Mutating an antibody Fv against a molybdopterin synthase subunit

The target is the molybdopterin synthase sulfur carrier subunit from Gammaproteobacteria.

Target sequence: MTIKVKYFASLQESFGRAEESVELENDITTVAELWQRLTGKDSGLPDNVLTAINMEYVKADARIKDGDEVAFFPPVTGG

Starting antibody Fv, numbered sequentially along each chain: VH: QVQLVQSGAEVKKPGASVKVSCKASGYTSTVNFNHWVRQAPGQGLEWMGYIFSDYDLIKYNEKFKGKATMTSDTSASTAYMELSSLRSDDTAVYYCARLGSSSPGFAYWGQGTTVTVSS VL: DIVMTQSPSTLSASVGDRVTITCKASQSVEDFLAWYQQKPGKAPKLLISDATKLQSGVPSRFSGSGSGTEFTLTISSLQPDDFATYFCQQISISLNTFGQGTKLEIK

Modelled complex:
């Protein structure tokens, strides 16, 4: 399946781009699995990273469909 | 501590404009969602929109498009909202608000800015 | 657009009472719902996020429940500090709609 990924704030710098189109294997079905694919690491989605599919907040176990737009936001609080 | 400090109360005539500021302190990052919420006298809360600093992400509640303009100065840790073509029904308290950690709830609020529009 | 409808609009109760405030969404918001307390002349205070997550410093007598379209804020034993107006809020990146509020008054 093909999806669009958007990165905001410091994540744009970490990933080196504001957005990308991603082709996913059939066994990648959740936001958490997508994050692992994008980072190349075994660690899951950090609790303080907010995620949206098609501009609606979602949880890490939310399922991704072909044509979805997934957005990641880094931690935004001080202290 | 995290604080949001807003500019002082304003009294305006119909047709004028007003610019409300919201300065954040106690944050380790200058980049944040800056939400604005309106409360007319004796009424409930209305979400007006937000600006996400430096990343050209601005969302307005459709009700306030053309009425409100949201901007930010990241180097001063300050968000602004300008209201144009003021009418008497724009009389309200205007709050800025920001998210808390790991949750989209509005954990931090400014003290509110009262804008009074009267002839 | 999502409409958030609270009930009741006004609630009279006594110290020690168990009170329940309901919030209904016009379409599913999953658990992306917050509850706020507001006292006259003050900014709202976040009580609960994600429908059930009690915020730091909020007394444990406050609890939230529900998902989808129906949500409840419960105060298990009402205290004098709890007389205020309460708002629910649907939260998303694109639209953040508040309920109309529930005023909790001393009987």
């Amino acid at each position: 399946m093909t999806i669009k990924v958007k990165y905001f704030a410091s994540l744009q710098e970490s990933f080196g781009r504001a957005e990308e189109s991603v082709e996913l294997e059939n066994d990648i079905t959740t936001v958490a699995e997508l994050w692992q694919r994008l980072t190349g690491k075994d660690s899951g989605l950090p609790d303080n990273v907010l995620t949206a599919i098609n501009m609606e907040y979602v949880k890490a176990d939310a399922r991704i469909k072909d044509g979805d737009e997934v957005a990641f936001f880094p931690p935004v609080t001080g202290g | 501590q995290v604080q949001l400090v807003q500019s002082g109360a304003e009294v305006k005539k119909p047709g004028a404009s007003v610019k409300v500021s919201c300065k954040a302190s106690g944050y380790t990052s200058t980049v944040n969602f800056n939400h604005w919420v309106r409360q007319a006298p004796g009424q409930g809360l209305e979400w007006m929109g937000y600006i996400f600093s430096d990343y050209d992400l601005i969302k307005y509640n459709e009700k306030f498009k053309g009425k409100a303009t949201m901007t930010s100065d990241t180097s001063a840790s300050t968000a602004y909202m300008e209201l144009s073509s003021l009418r008497s029904d724009d009389t309200a308290v205007y709050y800025c608000a920001r998210l808390g950690s790991s949750s989209p709830g509005f954990a931090y609020w400014g003290q509110g800015t009262t804008v009074t529009v009267s002839s | 657009d999502i409409v958030m409808t609270q009930s009741p609009s006004t609630l009279s109760a006594s110290v020690g009472d168990r009170v329940t405030i309901t919030c209904k969404a016009s379409q599913s918001v999953e658990d992306f719902l917050a509850w706020y307390q507001q006292k006259p002349g003050k900014a709202p205070k976040l009580l609960i996020s994600d429908a059930t997550k009690l915020q730091s410093g909020v007394p444990s007598r406050f609890s939230g429940s529900g998902s989808g379209t129906e949500f409840t804020l419960t105060i298990s034993s009402l205290q004098p500090d709890d007389f205020a107006t309460y708002f629910c809020q649907q939260i998303s990146i694109s639209l953040n709609t508040f309920g109309q509020g529930t005023k909790l008054e001393i009987k």

All structures and binding outcomes here are computed predictions, not laboratory measurements.

The first step, heavy D56R, is predicted to bind better than the start. In CDR-H2, Asp56 has no stable partner, whereas arginine hydrogen-bonds to target Gln12 and the backbone of Tyr7 and Ala18, and rests against Phe8. Its length and hydrogen-bond donors probably suit these backbone carbonyls. The mutation is kept.

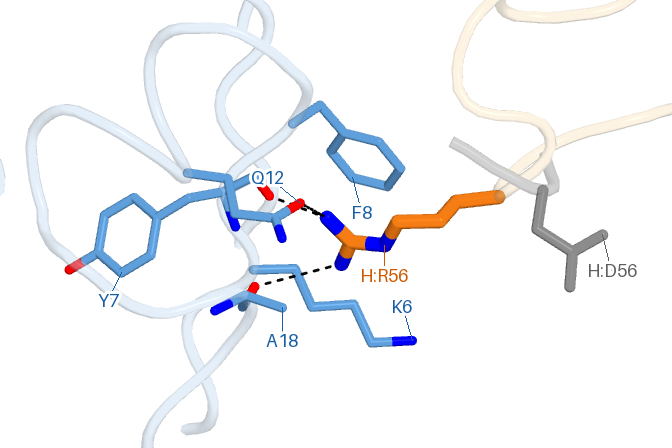
Heavy D56R near target Tyr7, Phe8, Gln12 and Ala18, with the old side chain gray, the new one orange and target residues blue. Here and below, any dashes link polar atoms that lie close in one sampled model; the text goes by what most predictions agree on, which may be fewer bonds.

Heavy D54E, in the same loop, gives a far lower predicted affinity than the best design so far. Aspartate grazes target Phe8 and Ala9, while glutamate finds no lasting contact, and heavy Arg56 loses its hold on target Tyr7 and Phe8. The longer side chain may disturb that arginine, so Asp54 stays.

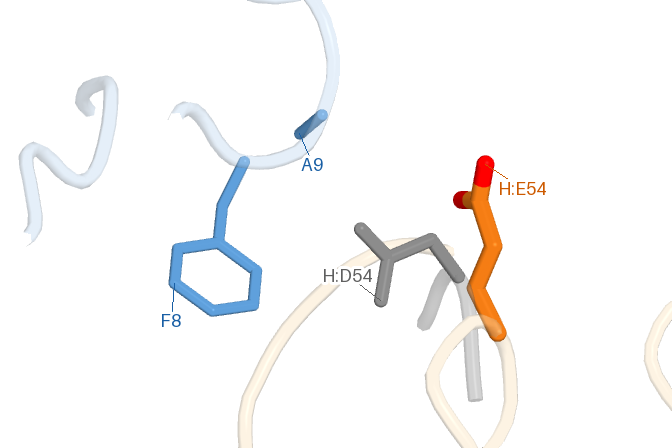
Heavy D54E beside target Phe8 and Ala9.

Pairing light F32W with light I93V is far inferior by the score. Phe32 in CDR-L1 lies against target Tyr57, Val58 and Lys59, and Ile93 in CDR-L3 against Met55, Tyr57 and Phe73. The mutant cannot be placed reliably on the target, leaving the cause unclear. Both mutations are dropped.

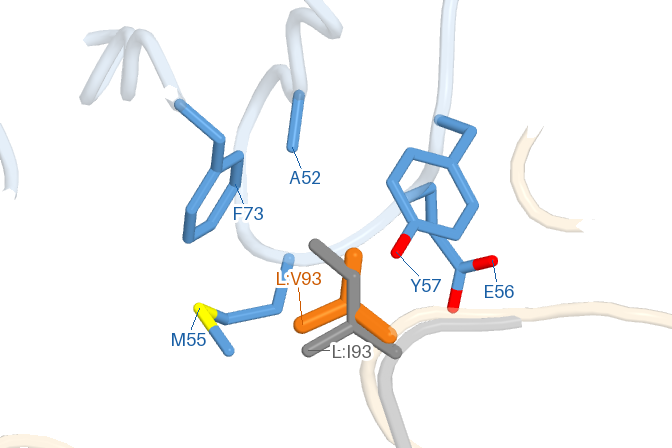
Light I93V with target Met55, Tyr57 and Phe73.

With heavy S101D in CDR-H3, the design is expected to be a stronger binder. Serine only brushes target Asn48 and Val76. Aspartate sits against Pro75 and Thr77, hydrogen-bonding to the backbone of Val76 and Thr77 and to the Thr77 side chain. A carboxylate can accept several hydrogen bonds, which plausibly suits this loop's amides and hydroxyl. Asp101 is carried forward.

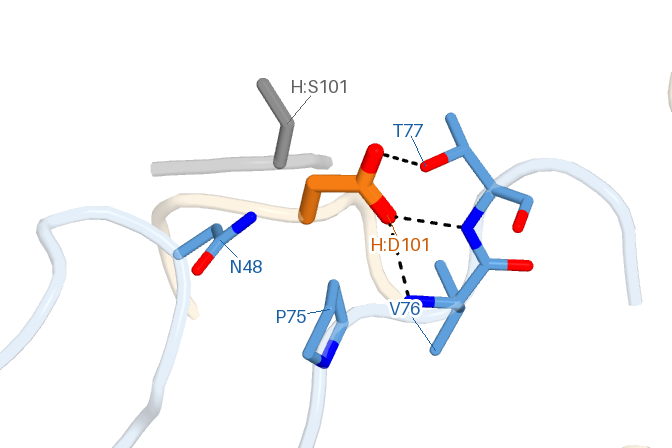
Heavy S101D with target Pro75, Val76 and Thr77.

The next step combines heavy R56F and heavy L99V, and is predicted to bind much worse. Phenylalanine meets target Phe8 and Ala9 but cannot supply arginine's hydrogen bonds. Position 99 in CDR-H3 stays in marginal contact, while heavy Asp101 loses its bond to the target Thr77 backbone. Lost polar contacts are a likely cause, though either mutation could contribute. Neither is kept.

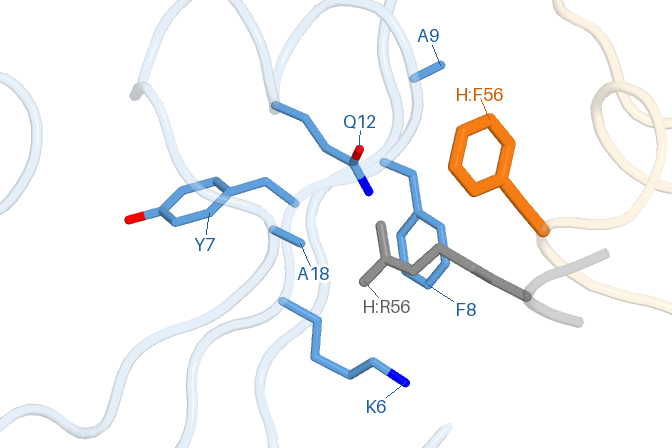
Heavy R56F among target Tyr7, Phe8, Ala9 and Gln12.

For heavy D101T with light S94E, predicted affinity is far lower. Threonine merely skims target Asn48, Pro75 and Thr77, without aspartate's hydrogen bonds. Light position 94 in CDR-L3 hardly reaches target Met55 before or after. The contacts point toward position 101 without isolating it, and the pair is discarded.

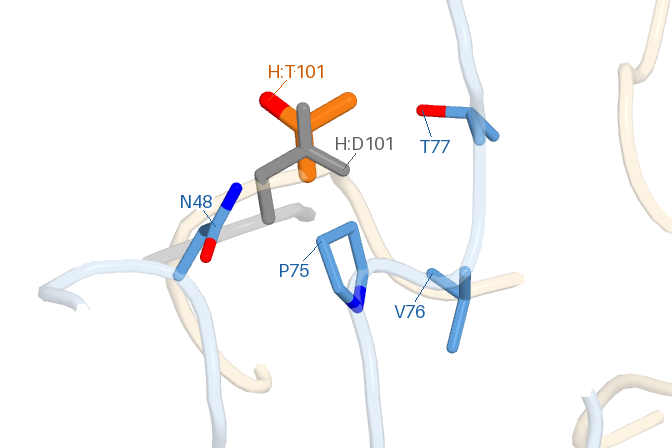
Heavy D101T near target Asn48, Pro75, Val76 and Thr77.

Heavy N32D in CDR-H1 is expected to make a much weaker binder. Both side chains contact target Val76, but elsewhere heavy Phe52 and Leu57 lose target Phe73, and light Ile91 loses target Tyr57. A charge beside hydrophobic valine may shift how the antibody sits. Asn32 remains.

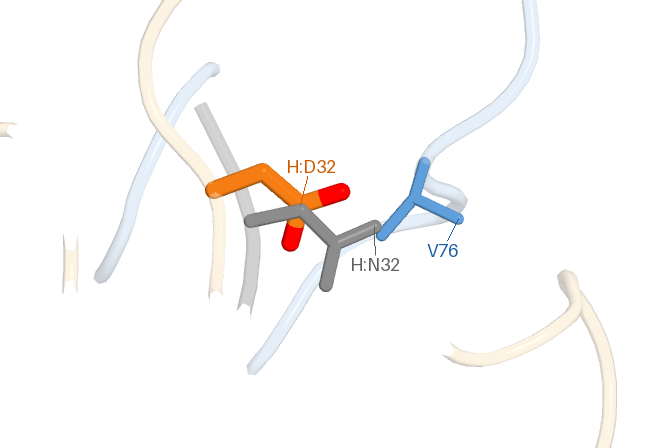
Heavy N32D beside target Val76.

Together, heavy N32P and light S92E are far inferior by the score. Beforehand, Asn32 rests on target Val76, and Ser92 in CDR-L3 grazes Glu56 and Tyr57. Proline restricts the backbone and glutamate adds bulk and charge, but no dependable bound structure emerges to show whether either matters. Both are set aside.

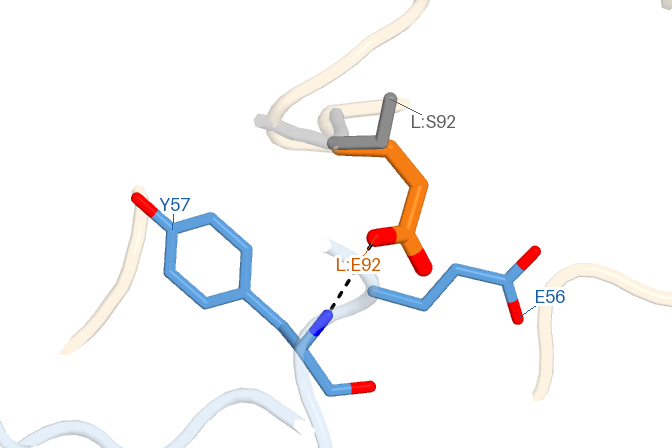
Light S92E near target Glu56 and Tyr57.

Heavy G26N plus heavy L57A is predicted to bind far worse. Gly26 in CDR-H1 scarcely meets target Gly78, whereas Leu57 in CDR-H2 covers Phe8, Met55 and Phe73. Alanine might leave a gap over that hydrophobic patch, but the mutant's placement is uncertain and the glycine change may also count. Neither carries forward.

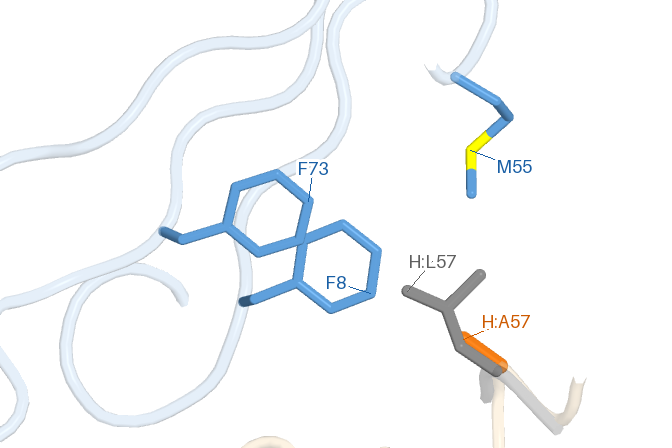
Heavy L57A with target Phe8, Met55 and Phe73.

A step joining heavy G105A and light I93L raises predicted affinity. Position 105 in CDR-H3 has no consistent target contact in either form. Leu93 preserves isoleucine's packing against target Met55, Tyr57 and Phe73, and adds a backbone-to-backbone hydrogen bond with Met55. Its different branching may let the loop settle closer, although Ala105 could help indirectly. Both join the best design so far.

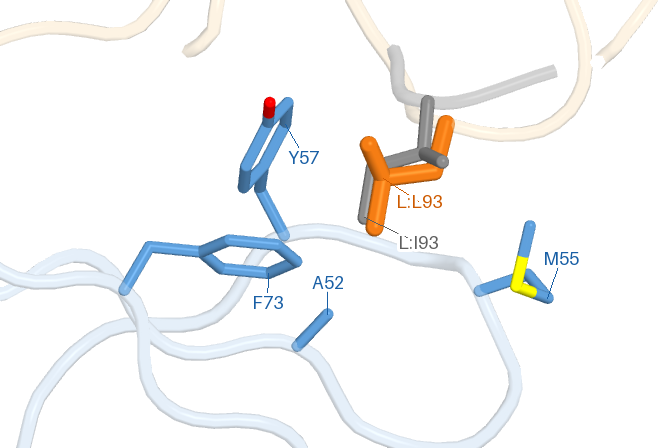
Light I93L among target Met55, Tyr57 and Phe73.

Heavy L99D with heavy D101S is inferior by the score. Position 99 remains at the fringe of target Leu50 and Val76. Ser101 keeps a hydrogen bond to target Thr77 but gives up aspartate's backbone bonds and packing. A carboxylate at 99 apparently cannot stand in for one at 101, and the pair is dropped.

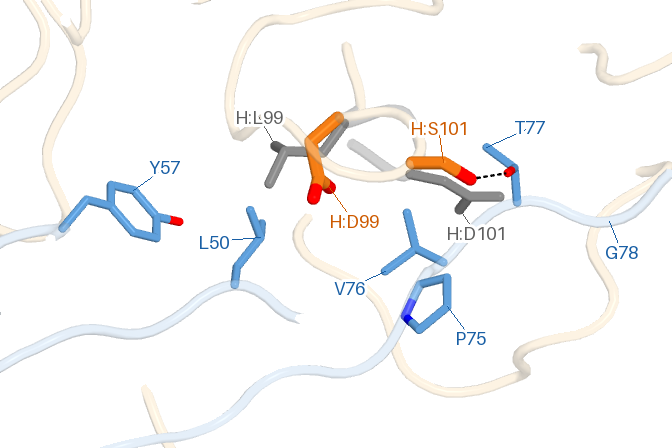
Heavy D101S and L99D with target Leu50, Pro75, Val76 and Thr77.

Light L93M leaves predicted affinity about the same. Methionine covers target Met55, Tyr57 and Phe73 and also reaches Glu56, but the backbone bond to Met55 disappears. Gains and losses may cancel at a patch that accepts either hydrophobic side chain. Leu93 stays.

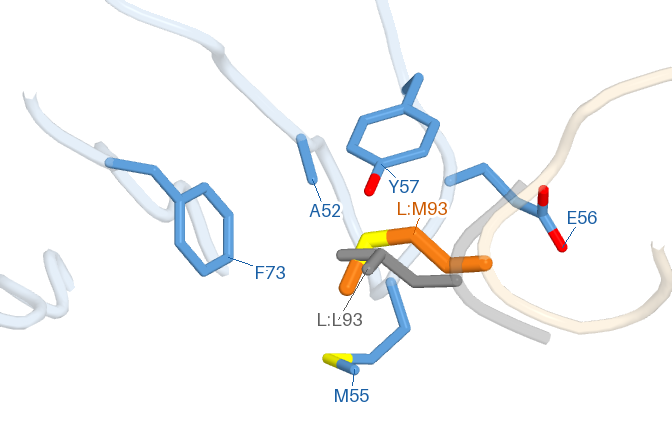
Light L93M with target Met55, Glu56, Tyr57 and Phe73.

Light S92V, on its own, is expected to be a far weaker binder. Serine only lightly contacts target Met55, Glu56 and Tyr57, and the mutant has no trustworthy bound model, so contacts do not explain the loss. The loop may need a small residue here, which would also fit the earlier glutamate result. Ser92 is retained.

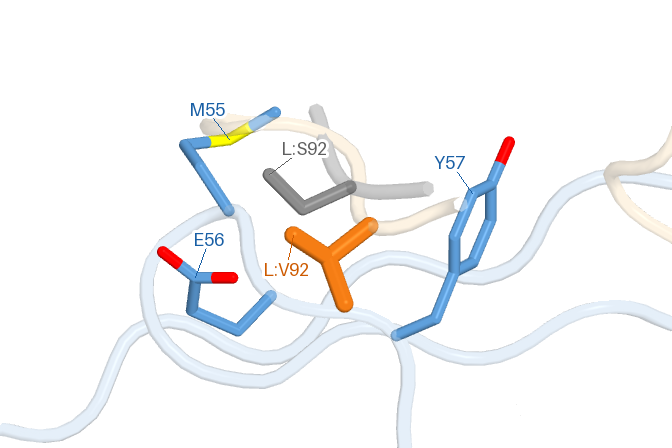
Light S92V beside target Met55, Glu56 and Tyr57.

Heavy R56D, restoring the starting residue, is predicted to bind much worse. Aspartate still touches target Phe8, but the hydrogen bonds to Tyr7, Gln12 and Ala18 vanish. This supports the idea that the site favors a long hydrogen-bond donor, and Arg56 stays.

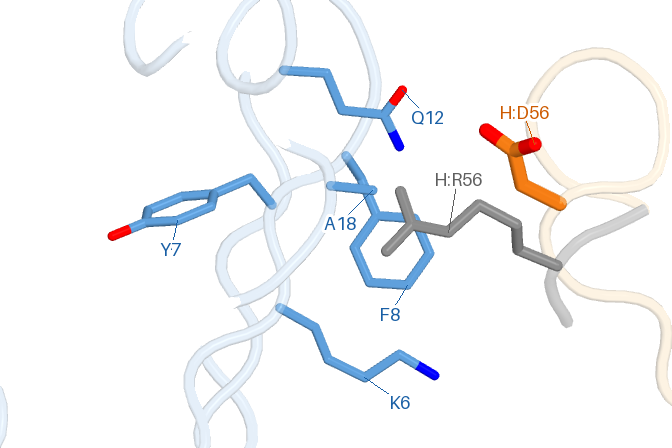
Heavy R56D near target Tyr7, Phe8, Gln12 and Ala18.

Combining heavy S102G with light F32V is superior by the score. In CDR-H3, Ser102 skims target Asp47, Asn48 and Leu50, while glycine forms a backbone-to-backbone hydrogen bond with Asn48, perhaps through its greater flexibility. Val32 keeps target Tyr57 but gives up Val58 and Lys59, and light Asp50 now packs against that lysine. The two effects cannot be separated, and both mutations are kept.

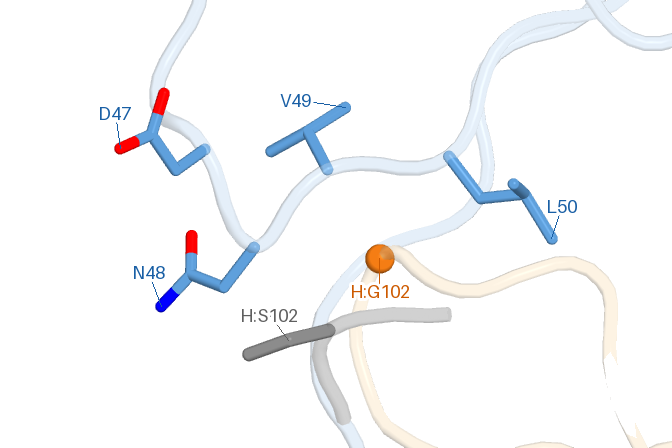
Heavy S102G with target Asp47, Asn48 and Leu50.

The best design overall carries heavy D56R, S101D, S102G and G105A with light F32V and I93L. It is predicted to bind far better than the start, with a confidently modelled interface.

Final sequence: VH: QVQLVQSGAEVKKPGASVKVSCKASGYTSTVNFNHWVRQAPGQGLEWMGYIFSDYRLIKYNEKFKGKATMTSDTSASTAYMELSSLRSDDTAVYYCARLGDGSPAFAYWGQGTTVTVSS VL: DIVMTQSPSTLSASVGDRVTITCKASQSVEDVLAWYQQKPGKAPKLLISDATKLQSGVPSRFSGSGSGTEFTLTISSLQPDDFATYFCQQISLSLNTFGQGTKLEIK

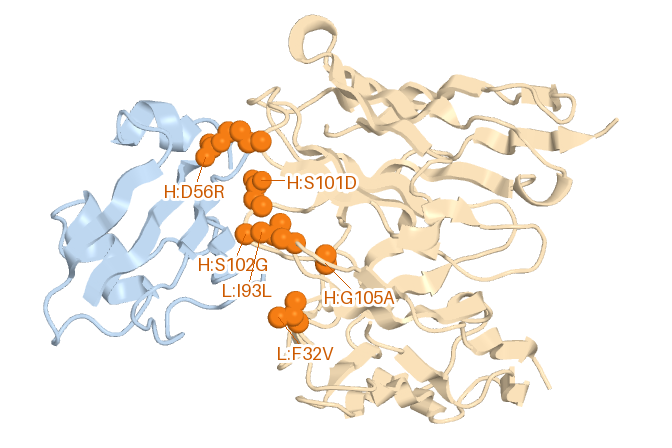
The final complex, with the target pale blue, the binder pale orange and side chains that differ from the start as orange spheres.

Against this target, the predictions favor a hydrophobic center flanked by hydrogen bonds to the target's backbone. Heavy Phe33, Phe52 and Leu57 cover the patch formed by target Phe8 and Phe73, while heavy Pro104 and light Val32, Ile91 and Leu93 surround target Tyr57. Methionine serves about as well at light 93. The best-supported polar choices are arginine at heavy 56, reaching the backbone of target Tyr7 and Ala18, and aspartate at heavy 101, holding target Val76 and Thr77. Light Asp31 and Asp50 form salt bridges with target Lys59. Heavy Gly102 bonds to target Asn48, though its benefit is seen only in a pair.

The predictions argue against replacing heavy Arg56 or Asp101, lengthening heavy Asp54, putting an acid at heavy 32, or enlarging light Ser92. Trimming heavy Leu57 or light 93, or enlarging light 32, also looks risky, although that evidence comes only from paired mutations.